# Substitutions in a Nanobody Against a BrnT Family Toxin

The target is a BrnT family toxin from Pseudomonadota.

Target sequence: MKIEYDQNKREKTLLERGIDFARASEIFAGMHFTAEDCRQDYGEIRKITVGKLDARIVVMVWTPRGNGRRIISMRKANEREIKRFEKYLG

Starting nanobody, the first reference: QVQLQESGGGLVQAGGSLRLSCAASGYDISDAAVGWYRQAPGKEREFVAAISRKGSTYYADSVKGRFTISRDNAKNTVYLQMNSLKPEDTAVYYCAAYFAYRRGQMYWGQGTQVTVSS

Co-folded model of the target and the binder:
């Protein structure tokens, strides 16, 4: 599976949040939950994945790109999301 | 215009310490997320450490416990204290700053060489 991203946005997210888009495959390889973003009938397909990176729950937005996945954003889960998902993500 | 100038690089023996400085001019660094990247010959540039606007710090796994990033907003400067240096820390170190209110642009310094001998 190929992981794609905007390099400038990757570097910005590392500086602001300490989270690296290049490590998305580790999140997909572990326990995770994915939902489709169906708000747009005519726009791009977007997916939201909740998983773990370095024992932290993270929320990742991405879109399919052929045989790969393009990472749009990544952030730490907020407190409500942690409480919702922590028992399922182990 | 934003300018970032790194200093403090040099040659040091393994186990030694260096402190890198990143002095900003043209803008108030307190409004930026600032960090350090490094690039060794033949390798891709890699993240080292960052400090957010709010003071949260982040480190690459390879430097945790050895490197400390800090900022001095009065001097418009960010520091990287590098302790317990190893030959694999040898690289050109670049300061980077991201100002959210400037259309999401990153600004980069010219780099400072750090060489760690065995």
């Amino acid at each position: 599976m190929k992981i794609e991203y905007d390099q400038n946005k990757r570097e910005k997210t590392l500086l602001e949040r300490g989270i690296d888009f290049a490590r998305a495959s580790e999140i997909f390889a572990g326990m995770h939950f994915t939902a489709e973003d169906c708000r747009q009938d005519y726009g791009e397909i977007r997916k939201i994945t909740v998983g773990k990176l370095d024992a932290r729950i993270v929320v990742m937005v991405w879109t399919p790109r052929g045989n790969g996945r393009r990472i749009i954003s990544m952030r730490k889960a907020n407190e409500r999301e942690i409480k919702r998902f922590e028992k399922y993500l182990g | 215009q934003v300018q970032l100038q790194e200093s403090g690089g040099g040659l040091v023996q393994a186990g030694g310490s260096l402190r890198l400085s990143c002095a900003a001019s043209g803008y108030d660094i307190s409004d930026a997320a600032v960090g350090w990247y490094r690039q060794a010959p033949g390798k891709e540039r890699e993240f080292v450490a960052a400090i957010s606007r709010k003071g949260s710090t982040y480190y690459a796994d390879s430097v945790k416990g050895r490197f400390t990033i800090s900022r001095d907003n009065a001097k418009n400067t960010v520091y990287l204290q590098m302790n317990s240096l190893k030959p694999e820390d040898t690289a050109v170190y670049y300061c980077a700053a991201y100002f959210a209110y400037r259309r999401g642009q990153m600004y980069w310094g010219q780099g400072t060489q750090v060489t760690v001998s065995s």

All structures and outcomes here are computed, not measured: each effect on binding is inferred from how a structure prediction model scored the interface. Residues are numbered sequentially along each chain.

## S56->N, Y58->F and M106->V

Pick the right word for the predicted binding of the candidate carrying S56->N, Y58->F and M106->V: stronger or weaker?

Weaker, by prediction, so the reference stays as it is. In the reference, the binder's Y58 (CDR2) rests against the target's R17 and G18, and M106 (CDR3) packs on E11 and L15. S56 (CDR2) has no steady contact. The model doesn't place the candidate reliably, so its new contacts can't be read. Valine is smaller than methionine and may cover E11 and L15 less well, but the three substitutions came together and none can be singled out.

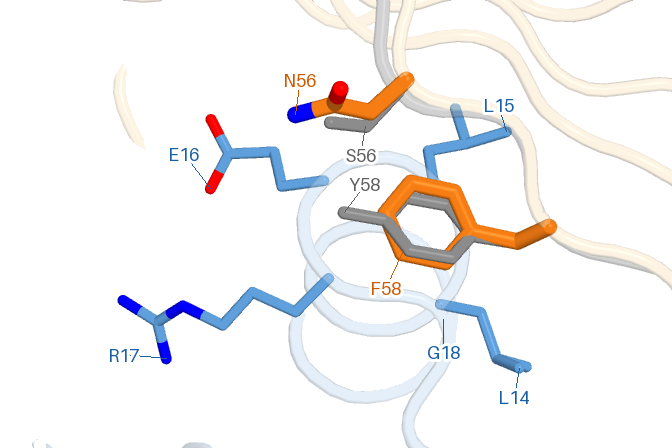
Binder substitutions Y58->F and S56->N (old side chains gray, new ones orange), laid onto the earlier pose near target residues L14, L15, E16, R17 and G18 (blue). These views use one predicted model apiece and draw its polar contacts as dashes; the text goes by what most predictions agree on, which may be fewer bonds.

## S52->N, Y58->F and G104->D

Predict the consequence of S52->N, Y58->F and G104->D for target engagement.

Probably stronger engagement, and this candidate becomes the reference. In CDR2, S52 only grazes the target's E16, while N52 hydrogen-bonds to the E16 backbone and packs on that residue. F58 keeps the contacts of Y58 with R17 and G18 and adds E16. In CDR3, G104 has no steady contact, but D104 forms a salt bridge with the target's K12. The likely gain is this new pairing of opposite charges alongside the new polar contact, though the shares of the three substitutions are unknown. Y58->F also shows that it can sit in a candidate predicted to improve.

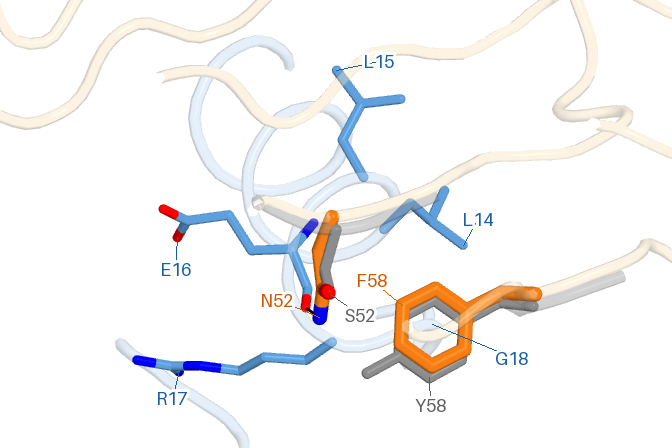
Binder substitutions Y58->F and S52->N near target residues L14, L15, E16, R17 and G18.

## A33->L, A96->L and D104->V

True or false: A33->L, A96->L and D104->V together make the binder a weaker predicted binder of the target.

True; it becomes far weaker by prediction, and the reference is kept. A33 (CDR1) packs on the target's L15 and E16, A96 (CDR3) lightly touches L15, and D104 holds its salt bridge with K12. No dependable arrangement emerges for the candidate. Valine carries no charge, so it can't replace that salt bridge, which may account for part of the loss. The two larger leucines may contribute as well.

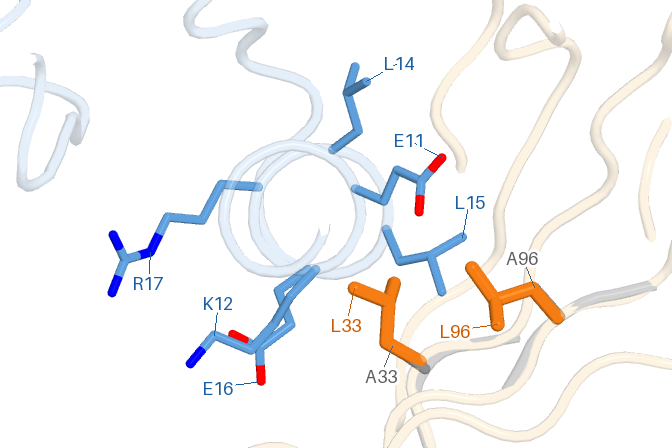
Binder substitutions A33->L and A96->L, laid onto the earlier pose near target residues E11, K12, L14, L15, E16 and R17.

## A33->Q, Y98->D and D104->N

Pick the right word for the predicted binding of the A33->Q, Y98->D and D104->N candidate: stronger or weaker?

Weaker, and by a large predicted margin; the reference is unchanged. Y98, in CDR3, lays an aromatic ring against the target's K12 and E16, while A33 packs on L15 and E16. The model finds no trustworthy placement with all three substitutions in. Asparagine resembles aspartate in size but is neutral, so the salt bridge with K12 can't survive, a plausible part of the loss. The effects of Q33 and D98 can't be separated from it.

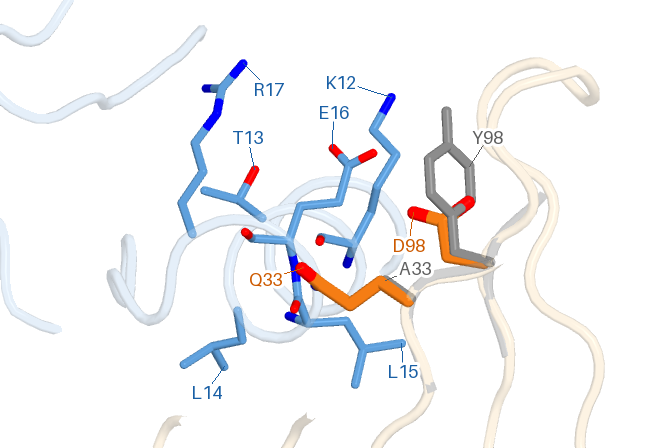
Binder substitutions Y98->D and A33->Q, laid onto the earlier pose near target residues K12, T13, L14, L15, E16 and R17.

## F58->V and A97->E

Predict the consequence of F58->V and A97->E for target engagement.

Probably much weaker engagement, so neither substitution is carried forward. F58 spreads over the target's E16, R17 and G18 from CDR2. A97, in CDR3, lightly touches L15. The candidate's pose is too uncertain to show what replaces these contacts. Valine is smaller and has no ring, so it probably covers less of that surface, but the new charge at position 97 could be just as much to blame.

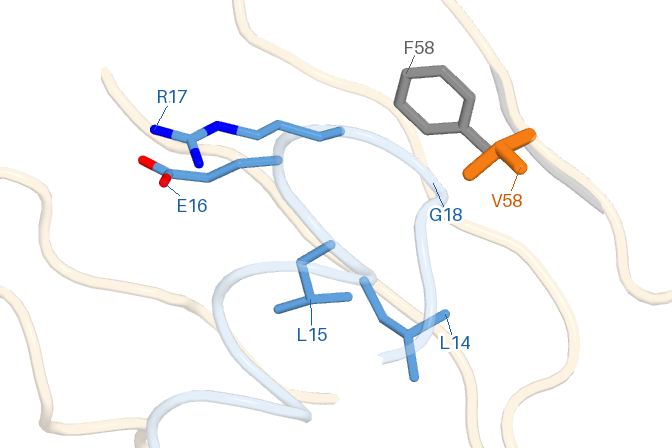
Binder substitution F58->V, laid onto the earlier pose near target residues L14, L15, E16, R17 and G18.

## V34->L and M106->I

True or false: V34->L and M106->I make the binder a weaker predicted binder of the target.

False; it is predicted to become a stronger binder, and both substitutions enter the reference. I106 keeps the packing of M106 on the target's E11, K12 and L15. L34 (CDR1), like V34, only brushes L15. Elsewhere, the unchanged A96 now packs on L15, while N52 stops packing on E16. Both substitutions swap one hydrophobic side chain for another, which probably suits the surroundings of L15, but these mixed contact changes don't fully explain the gain.

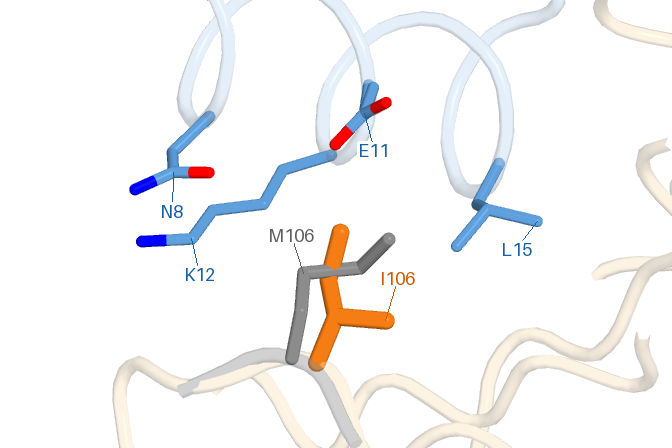
Binder substitution M106->I near target residues N8, E11, K12 and L15.

## A50->F and F58->L

Pick the right word for the predicted binding of the A50->F and F58->L candidate: stronger or weaker?

Weaker, with a large predicted drop, and the reference stands. A50 (CDR2) is a small residue packed on the target's L15; F58, also in CDR2, packs on R17 and G18. With both changed, the model commits to no pose. Phenylalanine is much larger than alanine and may not fit against L15. L58 stays hydrophobic but loses the aromatic ring, and its share of the loss remains unresolved.

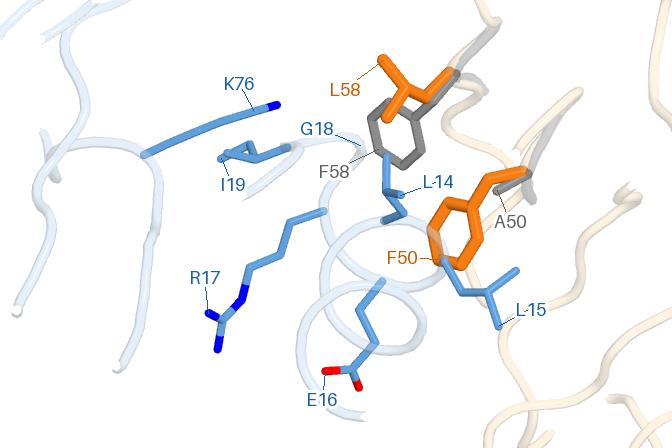
Binder substitutions F58->L and A50->F, laid onto the earlier pose near target residues L14, L15, E16, R17, G18, I19 and K76.

## G35->I and A96->Y

Predict the consequence of G35->I and A96->Y for target engagement.

Probably far weaker engagement; the reference remains. G35 (CDR1) sits just within reach of the target's L15, and A96 (CDR3) packs on it. The candidate gives no pose firm enough to interpret. Both substitutions put a much bulkier side chain beside L15, so crowding is a reasonable inference, though either one might be enough.

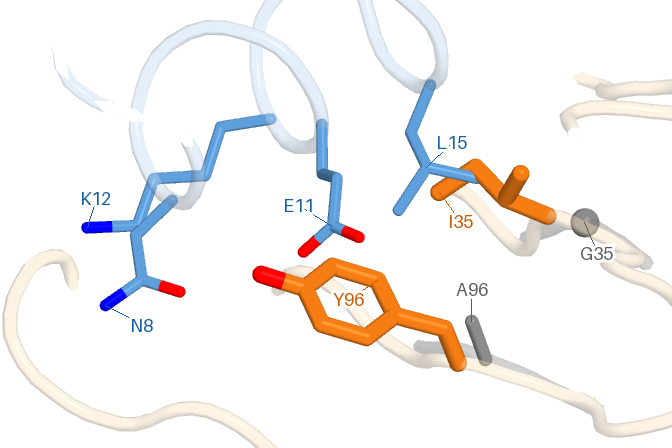
Binder substitutions A96->Y and G35->I, laid onto the earlier pose near target residues N8, E11, K12 and L15.

## A100->P and R103->G

True or false: A100->P and R103->G make the binder a weaker predicted binder of the target.

False; the prediction is stronger binding, and this candidate becomes the reference. Both positions lie in CDR3, yet neither gains a contact: residue 100 still just grazes the target's E16, and residue 103 still has no steady contact. The changes appear elsewhere. R53 forms a salt bridge with E16, N52 packs on E16 again, and Y37 exchanges a hydrogen bond to the E11 backbone for one to E11 itself. W108 no longer packs on E11. The opposite charges of R53 and E16 probably help, but the contacts don't show how the two substitutions bring this about.

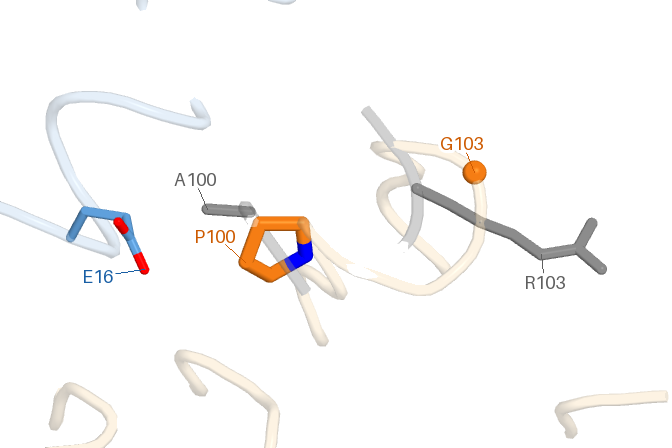
Binder substitutions A100->P and R103->G near target residue E16.

## K54->R and F99->Y

Pick the right word for the predicted binding of the K54->R and F99->Y candidate: stronger or weaker?

Neither; the two are predicted to be about equal, and the reference is retained. K54 (CDR2) and F99 (CDR3) have no steady contact with the target, and neither do R54 and Y99. Both substitutions are also mild, one keeping a positive charge and the other an aromatic ring, so a flat result is unsurprising.

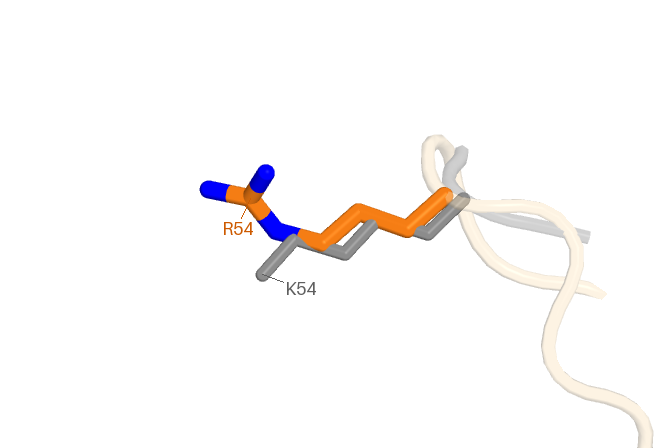
Binder substitution K54->R, with no target residue close enough to be drawn.

## Y98->D, D104->R and I106->R

Predict the consequence of Y98->D, D104->R and I106->R for target engagement.

Probably much weaker engagement, leaving the reference in place. All three CDR3 residues work at the interface: Y98 packs on the target's K12 and E16, I106 packs on E11 and K12, and D104 pairs with K12 through a salt bridge and a hydrogen bond from its backbone. The candidate has no pose that can be relied on. Arginine at 104 would set a positive charge near the positive K12, a likely source of repulsion, but the other two substitutions also disturb contacts.

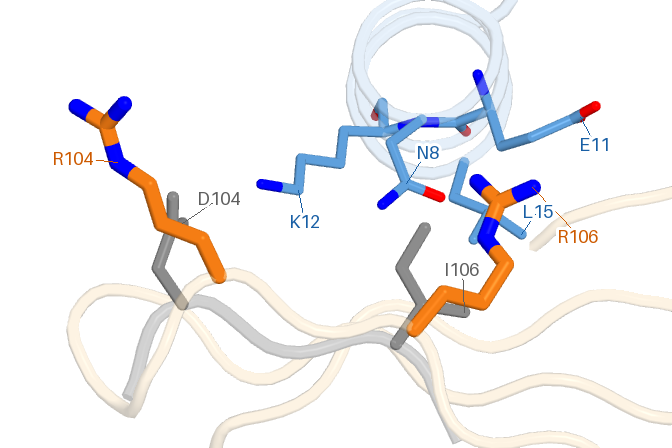
Binder substitutions I106->R and D104->R, laid onto the earlier pose near target residues N8, E11, K12 and L15.

## A33->L, L34->Y and A50->L

True or false: A33->L, L34->Y and A50->L make the binder a weaker predicted binder of the target.

True; it becomes far weaker by prediction, and the reference is unaltered. A33 and A50 both pack on the target's L15, with A33 also reaching E16, while L34 makes only slight contact with L15. The model can't settle how the candidate would sit. All three new side chains are larger, so the space around L15 is probably overfilled, whichever contributes most.

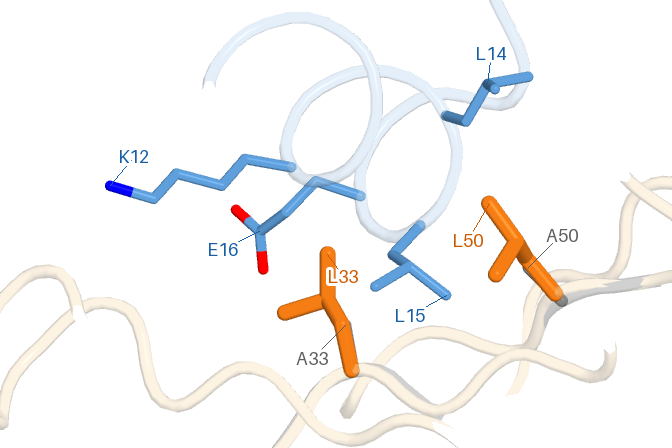
Binder substitutions A33->L and A50->L, laid onto the earlier pose near target residues K12, L14, L15 and E16.

## D31->E, S56->N and R102->Y

Pick the right word for the predicted binding of the D31->E, S56->N and R102->Y candidate: stronger or weaker?

Neither; binding is predicted to be about equal, and the reference carries on unchanged. D31 (CDR1), S56 (CDR2) and R102 (CDR3) all lack steady target contacts, and so do their replacements. Even the loss of a positive charge at 102 has little expected effect, presumably because nothing on the target depends on it.

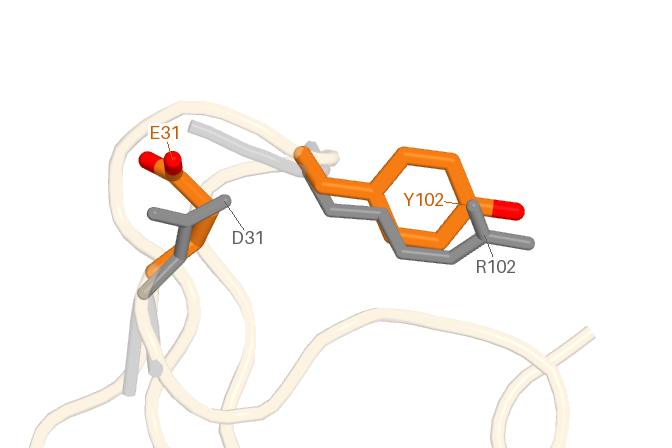
Binder substitutions D31->E and R102->Y, with no target residue close enough to be drawn.

## A33->Y and I106->R

Predict the consequence of A33->Y and I106->R for target engagement.

Probably far weaker engagement, so the reference is kept. A33 packs on the target's L15 and E16, and I106 on E11 and K12. Once both are replaced, no credible pose is left to examine. Tyrosine is far bulkier than alanine, and arginine brings a positive charge close to K12; either could plausibly do the damage.

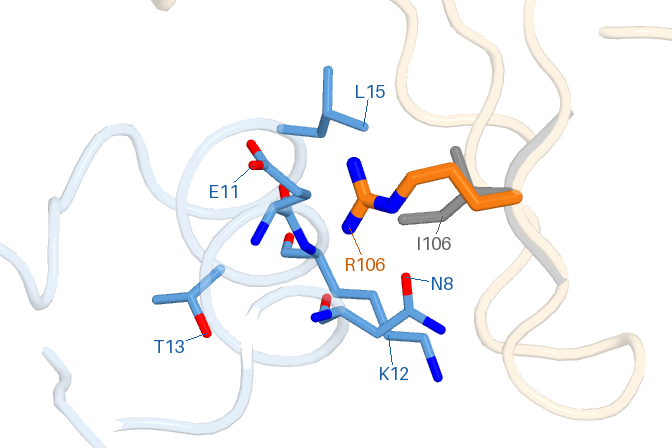
Binder substitution I106->R, laid onto the earlier pose near target residues N8, E11, K12, T13 and L15.

## Y98->H and I106->D

True or false: Y98->H and I106->D make the binder a weaker predicted binder of the target.

True; it is predicted to become much weaker, and the reference holds. Y98 packs on the target's K12 and E16, and I106 on E11 and K12. The candidate's placement is left undetermined. Aspartate gives up the hydrophobic surface of isoleucine and puts a negative charge near the negative E11, a likely penalty. Histidine keeps an aromatic ring, but a smaller one, and its own effect is hidden.

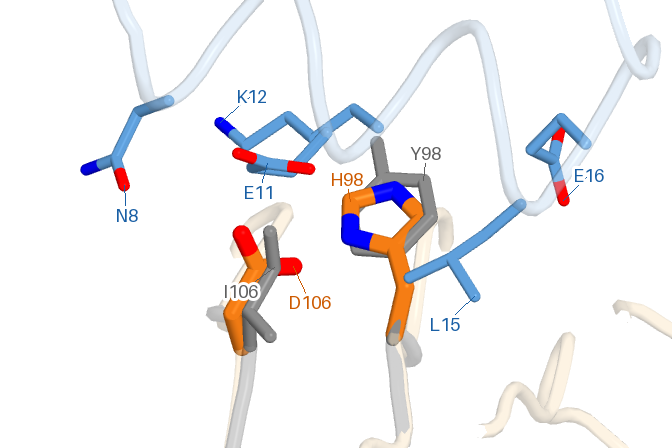
Binder substitutions Y98->H and I106->D, laid onto the earlier pose near target residues N8, E11, K12, L15 and E16.

## F58->E and A96->H

Pick the right word for the predicted binding of the F58->E and A96->H candidate: stronger or weaker?

Weaker, by a large predicted margin, and the reference is not replaced. F58 packs on the target's E16, R17 and G18, and A96 lightly touches L15. Here the binder is modelled in a different pose: E58 forms a salt bridge with the target's R69, packs on it and hydrogen-bonds to H32, while H96 packs on F33. The negative E58 probably suits the positive R69 better than the surface beside E16, but these new contacts don't make up for the old interface in the prediction.

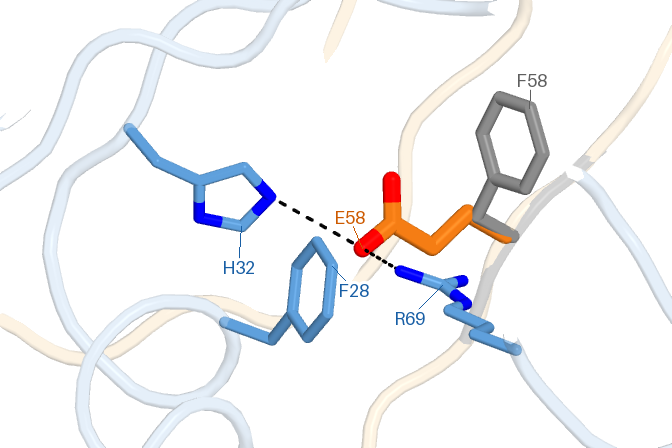
Binder substitution F58->E in the new pose, with the old binder laid onto it, near target residues F28, H32 and R69.

## The resulting design

The best candidate overall is the one that introduced A100->P and R103->G on top of S52->N, Y58->F, G104->D, V34->L and M106->I. It is predicted to bind far better than the starting nanobody, with moderate confidence in its interface.

Final nanobody: QVQLQESGGGLVQAGGSLRLSCAASGYDISDAALGWYRQAPGKEREFVAAINRKGSTFYADSVKGRFTISRDNAKNTVYLQMNSLKPEDTAVYYCAAYFPYRGDQIYWGQGTQVTVSS

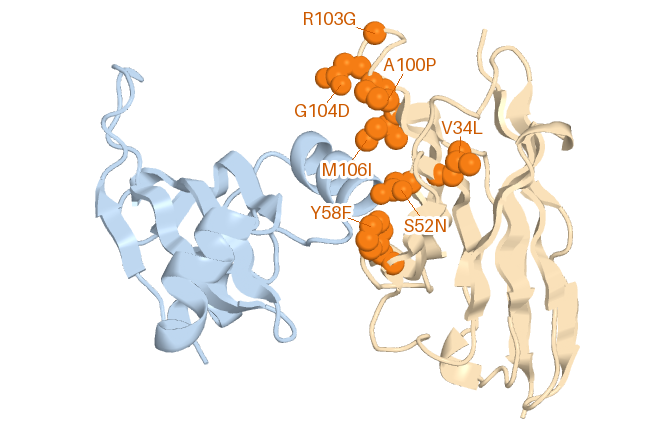
The whole final complex, with the target in pale blue, the binder in pale orange and the side chains that differ from the start as orange spheres.

## What this target wants from a binder

The predictions favor a binder that fits closely around the target's L15 and meets the charged residues E11, K12 and E16 beside it. Every candidate combined substitutions, so these lessons describe patterns, not isolated effects.

Around L15, small side chains are favored. Alanine serves at 33 and 50, and every larger replacement tried there belonged to a candidate with a large predicted loss. Bulk at 35 and 96 fared no better.

At 58, phenylalanine is favored against E16, R17 and G18; valine, leucine and glutamate all appeared in much weaker candidates. At 98, tyrosine packs on K12 and E16, and neither aspartate nor histidine came through in its place. At 106, a hydrophobic side chain suits E11 and K12: isoleucine is favored, the valine candidate ranked lower, and arginine and aspartate accompanied large losses.

Charge should complement the target. Aspartate at 104 answers K12, whereas valine, asparagine and arginine there all came with large losses. Asparagine at 52 and arginine at 53 both engage E16.

Positions 31, 54, 56, 99 and 102 make no steady contact, and the mild outcomes there suggest freedom to vary them, with little binding to be gained. The things to avoid are extra bulk beside L15, charge in place of the hydrophobic residue at 106, and loss of the acid facing K12.